# Fitting an antibody to a FlbD family protein

An arginine sits in a surface loop of the target, a flagellar FlbD family protein from Terriglobia. Its long side chain offers both a positive charge and a surface to lean against. What should an antibody Fv place around it?

Target sequence: MIRLTRLNHASLVLNSDLIEHIDVTPDTVITLTTGQILRVRESADQVIQGIVDFRRKIFGPVESCRVCGEDPDQEVELPSSSISEEPGRID

Starting Fv: VH: EVQLVQSGAEVKKPGASVKVSCKASGYTFTDAIISWVRQAPGQRLEWMGYIHASDGSTKYNEKFTGRVTITRDTSASTAYMELSSLRSEDTAVYYCARTYIRKGKGPNPGLDYWGQGTLVTVSS VL: DIQMTQSPSSLSASVGDRVTITCRASQDIDYVLNWYQQKPGKAPKLLLYYAEDLESGVPSRFSGSGSGTDYTLTISSLQPEDFATYFCQQFEGTPWTFGGGTKVEIK

Predicted starting complex, target first:
């Protein structure tokens, strides 16, 4: 879900998975998979960034510190593979 | 400072073509849409079409179907409008005008800067 | 095509007067409208976009209102530099269309 602003300044919360395409003509025109057309005050870049930010929040960042900041002798293995024995925090 | 400078006035005979140039300065040319709008004496403004300066895609007023071609040259920061098969009713001042596509901000869809206009006179 | 009808076609007013100009679209355009000022021999100048939003550098005496098919440009206190012709423009659909204009003249 992302927050957008209608042309009359009213707030709108949109399920971004319903976006079929976005046109710039010259304003931001969102076509939904339902056929509904939305015009919003956000730029296409702002809409895209909102989608990216939302997806990052629900999936979390790929945790890279475990491999890039670890001691070089490493090994250790934490026993966490695809059959991993201990789930690490992935962030 | 943003400027759109158009080519000079032209006098044409019916059936000829005219090509008007619009040289942009003071902004990133590929970040804008350039529209062409004409005004016959004492008449309302009439939108002819636009071009996305970035990729060259166009939209035309179908009133001019087959007669208007809008192009641009990004290396010269210049847009062009060519109108063919001229008629006396094509006598008008032709304007270019931009809509800037703002990155990271909401759109301003208005035609915020205009060229000085190019008078095209079609007379037999 | 979306037809834009402006009224009045002309008006006379004095410096300091409140002036209103109306624009009616042939169909709902939902704020997808701009306002321009044009002086004789000059290119138009953008005043307002999205019906109500003030363009940078435009004095606050200019304001817009409306919804649906009916929109209004208001000049709260007319100044000598405001004697000009005013146009609305819809961009809901192509072709983009302009109103016939309203000429504001000194009384």
């Amino acid at each position: 879900m992302i927050r957008l602003t209608r042309l009359n300044h009213a707030s709108l919360v949109l399920n971004s998975d319903l976006i079929e395409h976005i046109d710039v003509t010259p304003d931001t025109v969102i076509t939904l998979t339902t056929g509904q057309i939305l015009r919003v005050r956000e730029s296409a870049d702002q809409v895209i960034q909102g989608i990216v930010d939302f997806r990052r929040k629900i999936f979390g960042p790929v945790e890279s510190c475990r491999v890039c900041g670890e001691d070089p002798d490493q090994e250790v293995e934490l026993p966490s593979s695809s059959i991993s024995e201990e789930p690490g925090r992935i962030d | 400072e943003v400027q759109l400078v158009q080519s000079g006035a032209e006098v044409k005979k019916p059936g000829a073509s005219v090509k008007v140039s619009c040289k942009a300065s003071g902004y990133t040319f590929t970040d804008a849409i350039i529209s062409w709008v004409r005004q016959a004496p004492g008449q309302r403004l009439e939108w002819m079409g636009y071009i996305h300066a970035s990729d060259g895609s166009t939209k035309y007023n179908e009133k001019f179907t087959g007669r208007v071609t809008i192009t641009r040259d990004t290396s010269a920061s210049t847009a062009y409008m060519e109108l063919s098969s001229l008629r006396s009713e094509d006598t008008a001042v032709y304007y270019c005008a931009r809509t800037y596509i703002r990155k990271g901000k909401g759109p301003n869809p208005g035609l915020d800067y205009w060229g000085q206009g190019t008078l095209v006179t079609v007379s037999s | 095509d979306i037809q834009m009808t402006q009224s009045p076609s002309s008006l006379s007013a004095s410096v300091g007067d409140r002036v209103t100009i109306t624009c009616r679209a042939s169909q709902d355009i939902d704020y997808v409208l701009n306002w321009y000022q044009q002086k004789p021999g000059k290119a138009p100048k953008l005043l307002l976009y999205y019906a109500e939003d003030l363009e940078s550098g435009v004095p606050s005496r200019f304001s817009g209102s409306g919804s649906g098919t009916d929109y209004t440009l208001t000049i709260s206190s007319l100044q000598p530099e405001d004697f000009a012709t005013y146009f609305c423009q819809q961009f809901e659909g192509t072709p983009w269309t302009f109103g016939g204009g309203t000429k504001v003249e000194i009384k």

Nothing here is measured at the bench: every structure and every effect on binding is a computed prediction. Binder residues are marked VH or VL and numbered sequentially along each chain; unmarked residues belong to the target.

That arginine is R41, initially paired with VL D53. Nearby, VH I33, VH T99 and VL W96 surround P26, and CDR-H3 runs past S43 and Q46. Each variant is compared with the incumbent, the best design so far.

## 1. VH G106W and VL E92I

What happens with tryptophan in CDR-H3 and isoleucine in CDR-L3? The pair is predicted to bind worse. VH G106 only skims the R41 loop, whereas tryptophan reaches T5 and R41. Isoleucine rests against R39 but gives up the glutamate's salt bridge and backbone hydrogen bond, and VH P107 leaves D27. The added surface may not repay those losses.

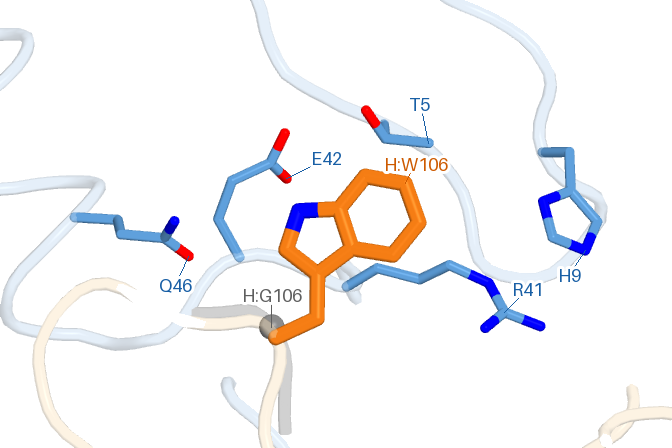
VH G106W near T5, R41 and E42, with the old binder laid onto the new pose; the old side chain is gray, the new one orange and target residues blue. Throughout, dashed lines are the polar contacts of just the one model drawn; the text counts only contacts that most of the models share.

## 2. VH G106H and VL D53Y

How does histidine at VH 106 fare alongside tyrosine in CDR-L2? Predicted binding is far worse. No reliable pose emerges, so the new contacts are unknown. Tyrosine cannot reproduce the salt bridge from VL D53 to R41, a plausible cost, though histidine may contribute too.

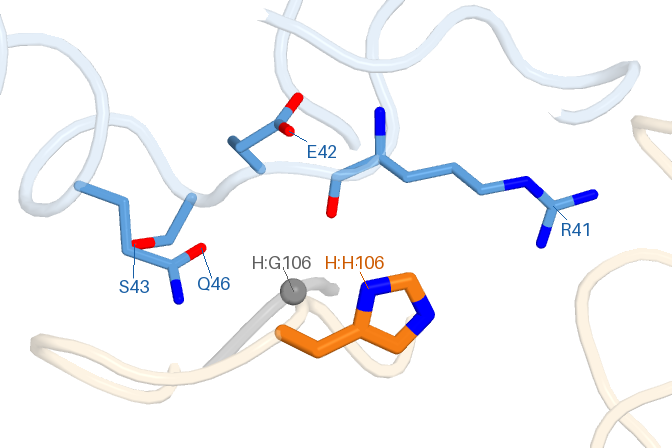
VH G106H beside R41, E42, S43 and Q46.

## 3. VH Y100D, G106P and P107T

Can CDR-H3 take all three mutations? Predicted binding is about the same, so the incumbent stays. VH 100 makes no lasting contact either way, and proline at VH 106 grazes the target as glycine did. Threonine keeps the D27 contact and adds a backbone-to-backbone hydrogen bond with R41, while VL Y31 loses L7. Gains and losses may cancel.

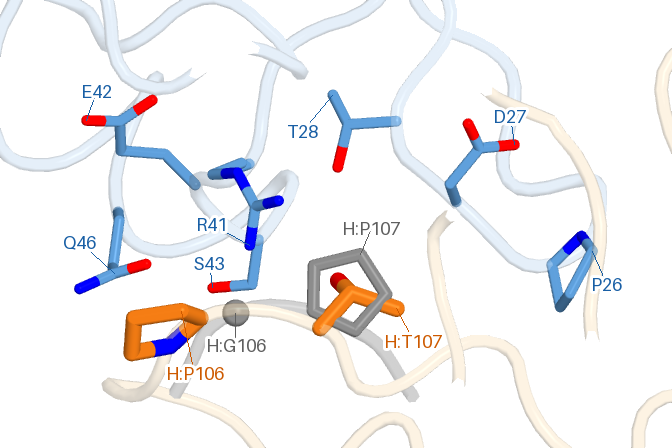
VH P107T and G106P near D27, R41 and S43.

## 4. VH G106R, VL F91R and VL E92G

What do two arginines and a glycine bring? They are predicted to destabilize the complex. VL R91 trades the phenylalanine's packing for a salt bridge with D27 and a hydrogen bond to the T25 backbone. But VH R106 puts positive charge beside R41, VL G92 forfeits the R39 salt bridge, and VL W96 leaves P26. Repulsion and lost contacts probably outweigh the new pairing.

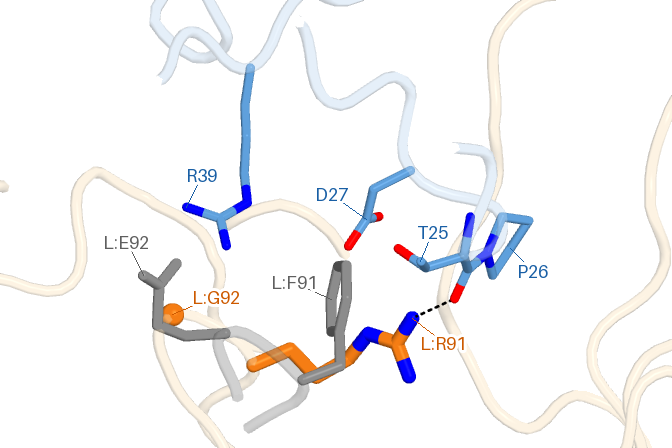
VL F91R and E92G near T25, P26, D27 and R39.

## 5. VH I33V, G106I and P109I

Do branched hydrophobic residues suit these three positions? The variant is predicted to bind worse, with an uncertain pose. Valine shortens a CDR-H1 side chain that touches P26, and the isoleucines replace a glycine and a proline that may shape CDR-H3. No single cause can be picked out.

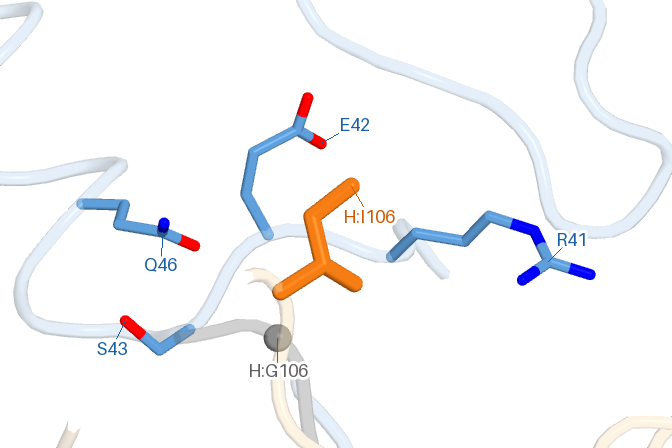
VH G106I beside R41, E42, S43 and Q46.

## 6. VL D53Y

What does this tyrosine do by itself? It is predicted to destabilize the complex, and again the pose is unresolved. With only one mutation, the loss belongs to VL 53. The likely reason is that a bulky neutral ring cannot replace the carboxylate facing R41.

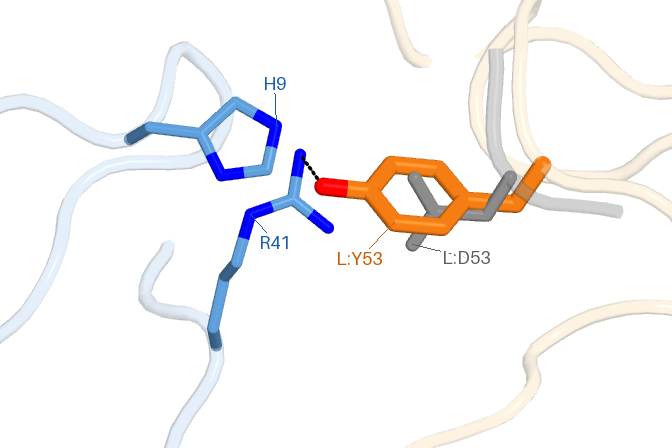
VL D53Y near H9 and R41.

## 7. VH G104A, VH P107A and VL Y31E

How about two alanines in CDR-H3 and glutamate in CDR-L1? Binding is predicted to be worse, and no dependable pose appears. In the incumbent, the VH G104 backbone bonds to Q46, VH P107 meets D27, and VL Y31 covers L7 and N8. A charged glutamate seems a poor partner for leucine, but the alanines could also matter.

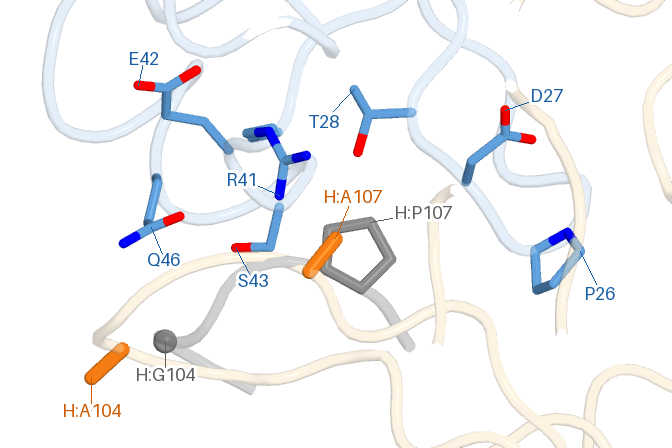
VH P107A and G104A near D27, R41, S43 and Q46.

## 8. VH K103N and VL W96F

Does it matter if lysine becomes asparagine and tryptophan becomes phenylalanine? Predicted binding is essentially unchanged, and neither mutation is kept. VH 103 stays peripheral, while the smaller ring still meets P26, suggesting that either aromatic can serve. VH R102 gains a salt bridge to D45, and VH P107 moves from D27 to E42.

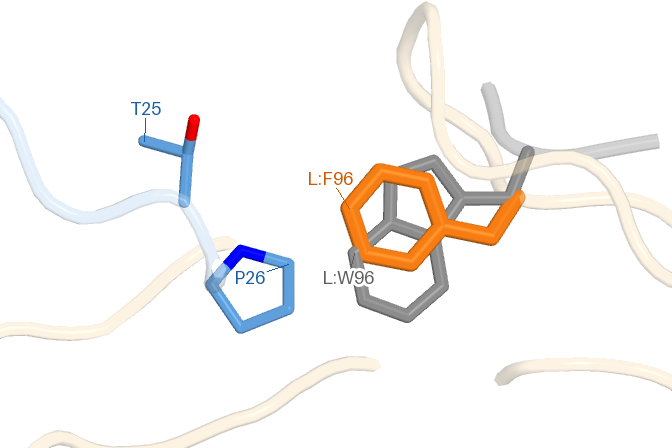
VL W96F beside T25 and P26.

## 9. VH G106W, VH P107N and VL E92I

What if asparagine at VH 107 joins the first variant's mutations? The trio is predicted to stabilize the complex and becomes the incumbent. Where proline rested against D27, asparagine hydrogen-bonds to T28 and the E42 backbone, and its own backbone pairs with that of R41. VH W106 covers T5, R41 and E42. VL I92 lacks the salt bridge but retains the backbone bond to R39.

Only VH P107N separates this from variant 1, so it makes the difference in this setting. Asparagine has a backbone NH, which proline lacks, and a polar side chain; both probably help it fit the exposed loop.

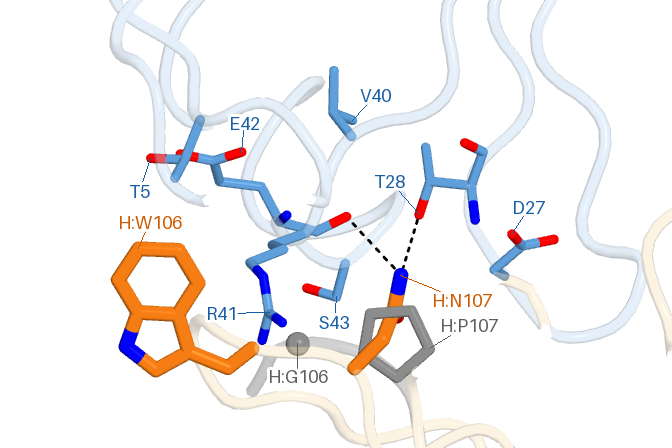
VH P107N and G106W among T5, T28, R41 and E42.

## 10. VH I33E, VL Y50L and VL F91P

Can the residues around P26 and D27 change this way? The prediction is far worse binding, without a trustworthy pose. Glutamate replaces a hydrophobic neighbor of P26, leucine removes the ring against L7 and D27, and proline removes the ring against P26 and D27. Any of these could undermine the fit.

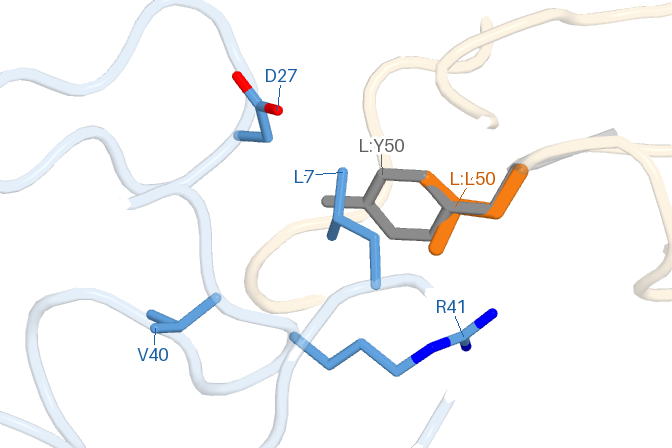
VL Y50L near L7, D27 and R41, with the variant laid onto the earlier design's pose.

## 11. VH I101M

Is methionine interchangeable with isoleucine here? It is predicted to bind worse. Both touch V24, but VH N107 loses its bonds to T28 and E42, and VL I92 its bond to R39. The stiffer, branched isoleucine may hold CDR-H3 in better register.

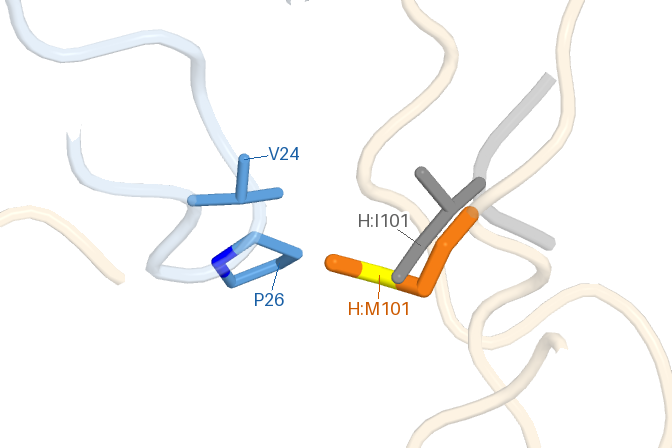
VH I101M beside V24 and P26.

## 12. VL D53Q

Can an amide stand in for the acid? Glutamine is predicted to destabilize the complex greatly, leaving the pose in doubt. It can hydrogen-bond, but it is longer and uncharged. Together with the tyrosine result, this suggests that R41 needs a negative partner here.

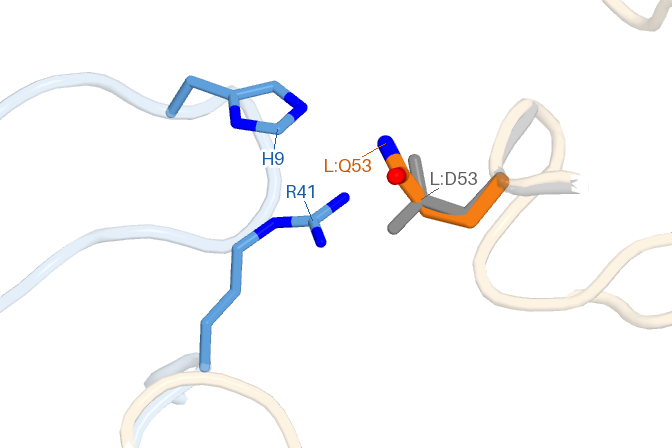
VL D53Q near H9 and R41, with the variant laid onto the earlier design's pose.

## 13. VH W106F, VH N107F and VL Y31F

What do three phenylalanines do? The variant is predicted to bind far worse and cannot be placed with confidence. It shrinks the ring against T5, R41 and E42, removes the hydroxyl from VL Y31 near L7 and N8, and discards the hydrogen-bonding amide of VH N107. That last loss is a reasonable suspect, though it is not isolated.

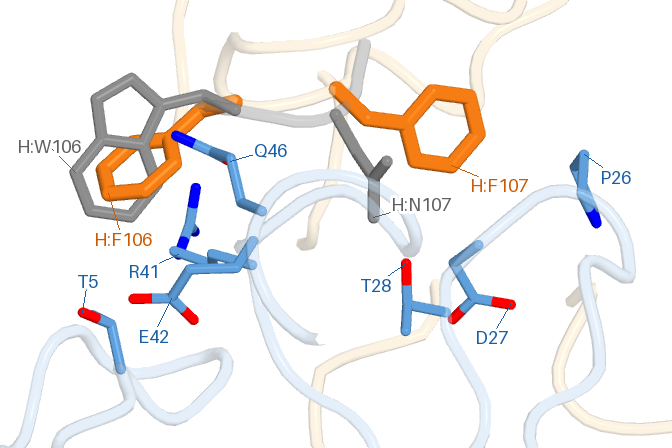
VH N107F and W106F near T5, T28, R41 and E42.

## 14. VH R102E, VL D53Y and VL W96S

What follows from a charge reversal, an added ring and a removed ring? A large destabilization is predicted, with no convincing pose. VL D53Y is already unfavorable alone in the starting design. Serine also takes away aromatic cover from P26, and glutamate may repel D45, which VH R102 lightly brushes.

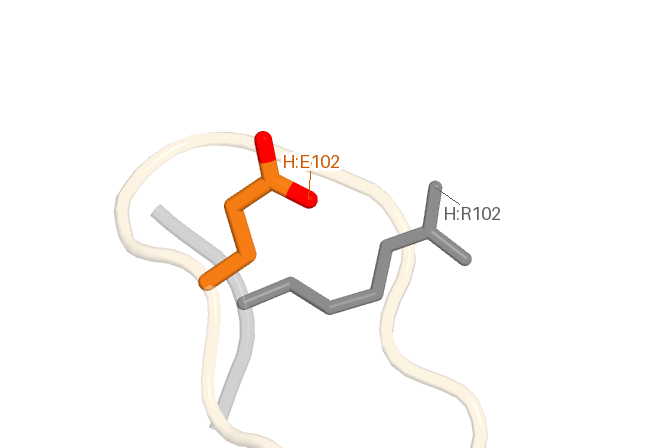
VH R102E, with the variant laid onto the earlier design's pose and no target residue close enough to draw.

## 15. VL E52D

How much can one methylene matter? The shorter acid is predicted to bind better and is carried forward. Glutamate only brushes H9; aspartate nestles against it, hydrogen-bonds to it, and joins VL D53 in pairing with R41. Its shorter reach apparently puts the carboxylate where both target residues can use it. VH N107 also switches a hydrogen bond from the E42 backbone to that of P26, while VH H52 leaves V24.

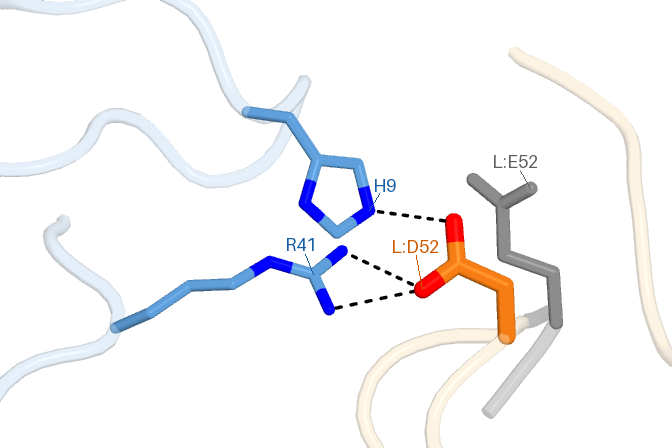
VL E52D with H9 and R41.

## 16. VH K103Y and G104I

What about larger uncharged residues at the tip of CDR-H3? Together they are predicted to stabilize the complex, giving a new incumbent. VH Y103 makes a backbone hydrogen bond to S43 where lysine had only a glancing contact, while VH I104 loses the one glycine made. VH K105 adds a bond to S43, and VH R102 settles against D45. The benefit may lie in loop shape, and neither mutation can be credited alone.

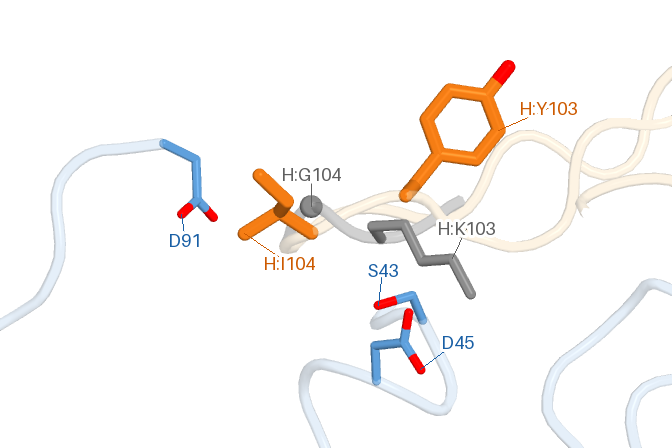
VH G104I and K103Y with S43, D45 and D91.

## 17. VH N107Y, VL Y50W and VL I92S

Is there room for two larger rings, with serine at VL 92? Predicted binding becomes far worse, and the pose shifts. VL W50 preserves the tyrosine's contacts, and VH Y107 still bonds to the P26 backbone, but the backbone pairing with R41 disappears. VH K105 loses its bonds to S43, VH W106 leaves T5, and serine lets go of R39. Added bulk may be prying CDR-H3 out of place.

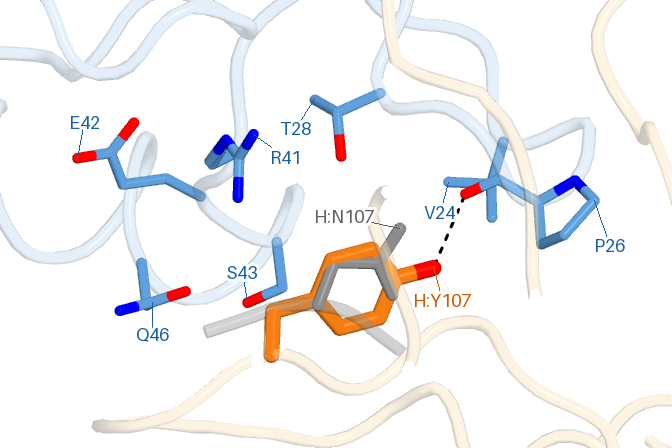
VH N107Y near P26, R41, E42 and S43.

## 18. VL D52S and D53G

What if both CDR-L2 aspartates give way to small neutral residues? The complex is predicted to be greatly destabilized. Neither replacement holds a steady contact, so the salt bridges to R41 and the bond to H9 vanish. The pose moves, and CDR-H3 loses contacts with P26 and S43, suggesting that the acids help position the whole Fv.

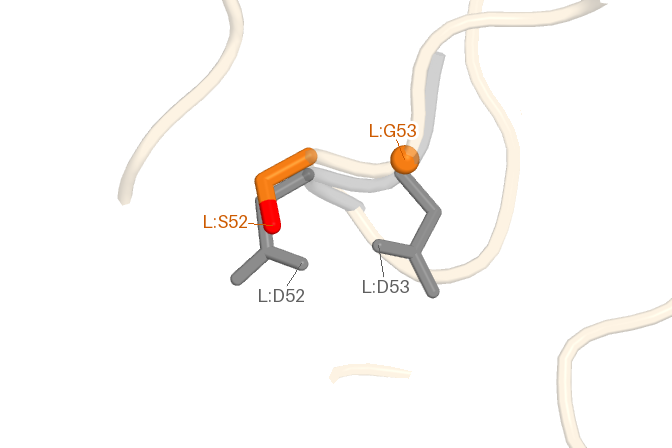
VL D52S and D53G, with the old binder laid onto the new pose and no target residue close enough to draw.

## What the target asks of a binder

The best design is variant 16, carrying VH K103Y, G104I, G106W and P107N with VL E52D and E92I. It is predicted to bind far better than the start, with a confidently modelled interface.

Final Fv: VH: EVQLVQSGAEVKKPGASVKVSCKASGYTFTDAIISWVRQAPGQRLEWMGYIHASDGSTKYNEKFTGRVTITRDTSASTAYMELSSLRSEDTAVYYCARTYIRYIKWNNPGLDYWGQGTLVTVSS VL: DIQMTQSPSSLSASVGDRVTITCRASQDIDYVLNWYQQKPGKAPKLLLYYADDLESGVPSRFSGSGSGTDYTLTISSLQPEDFATYFCQQFIGTPWTFGGGTKVEIK

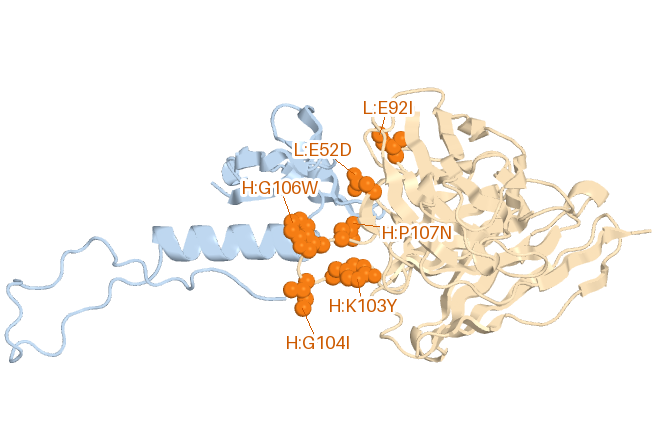
The final complex, with the target pale blue, the binder pale orange and side chains that differ from the start as orange spheres.

The predictions favor short acids at VL 52 and 53, both facing R41 and the first also reaching H9. At VH 107 they favor asparagine, small, polar and able to pair its backbone with R41. VH W106 lies over T5, R41 and E42, though its benefit appears only in combination. The favored CDR-H3 tip, VH Y103 with I104, accompanies backbone bonds to S43 and a salt bridge from VH R102 to D45.

Elsewhere the predictions favor keeping hydrophobic and aromatic cover: VH I101 against V24; VH I33, VL F91 and an aromatic at VL 96 around P26; and VL Y31 and Y50 over L7. They argue against neutralizing the CDR-L2 acids or putting methionine at VH 101. Less certainly, since these changes come in groups, they disfavor positive charge beside R41, large rings at VH 107, and stripping the cover from P26.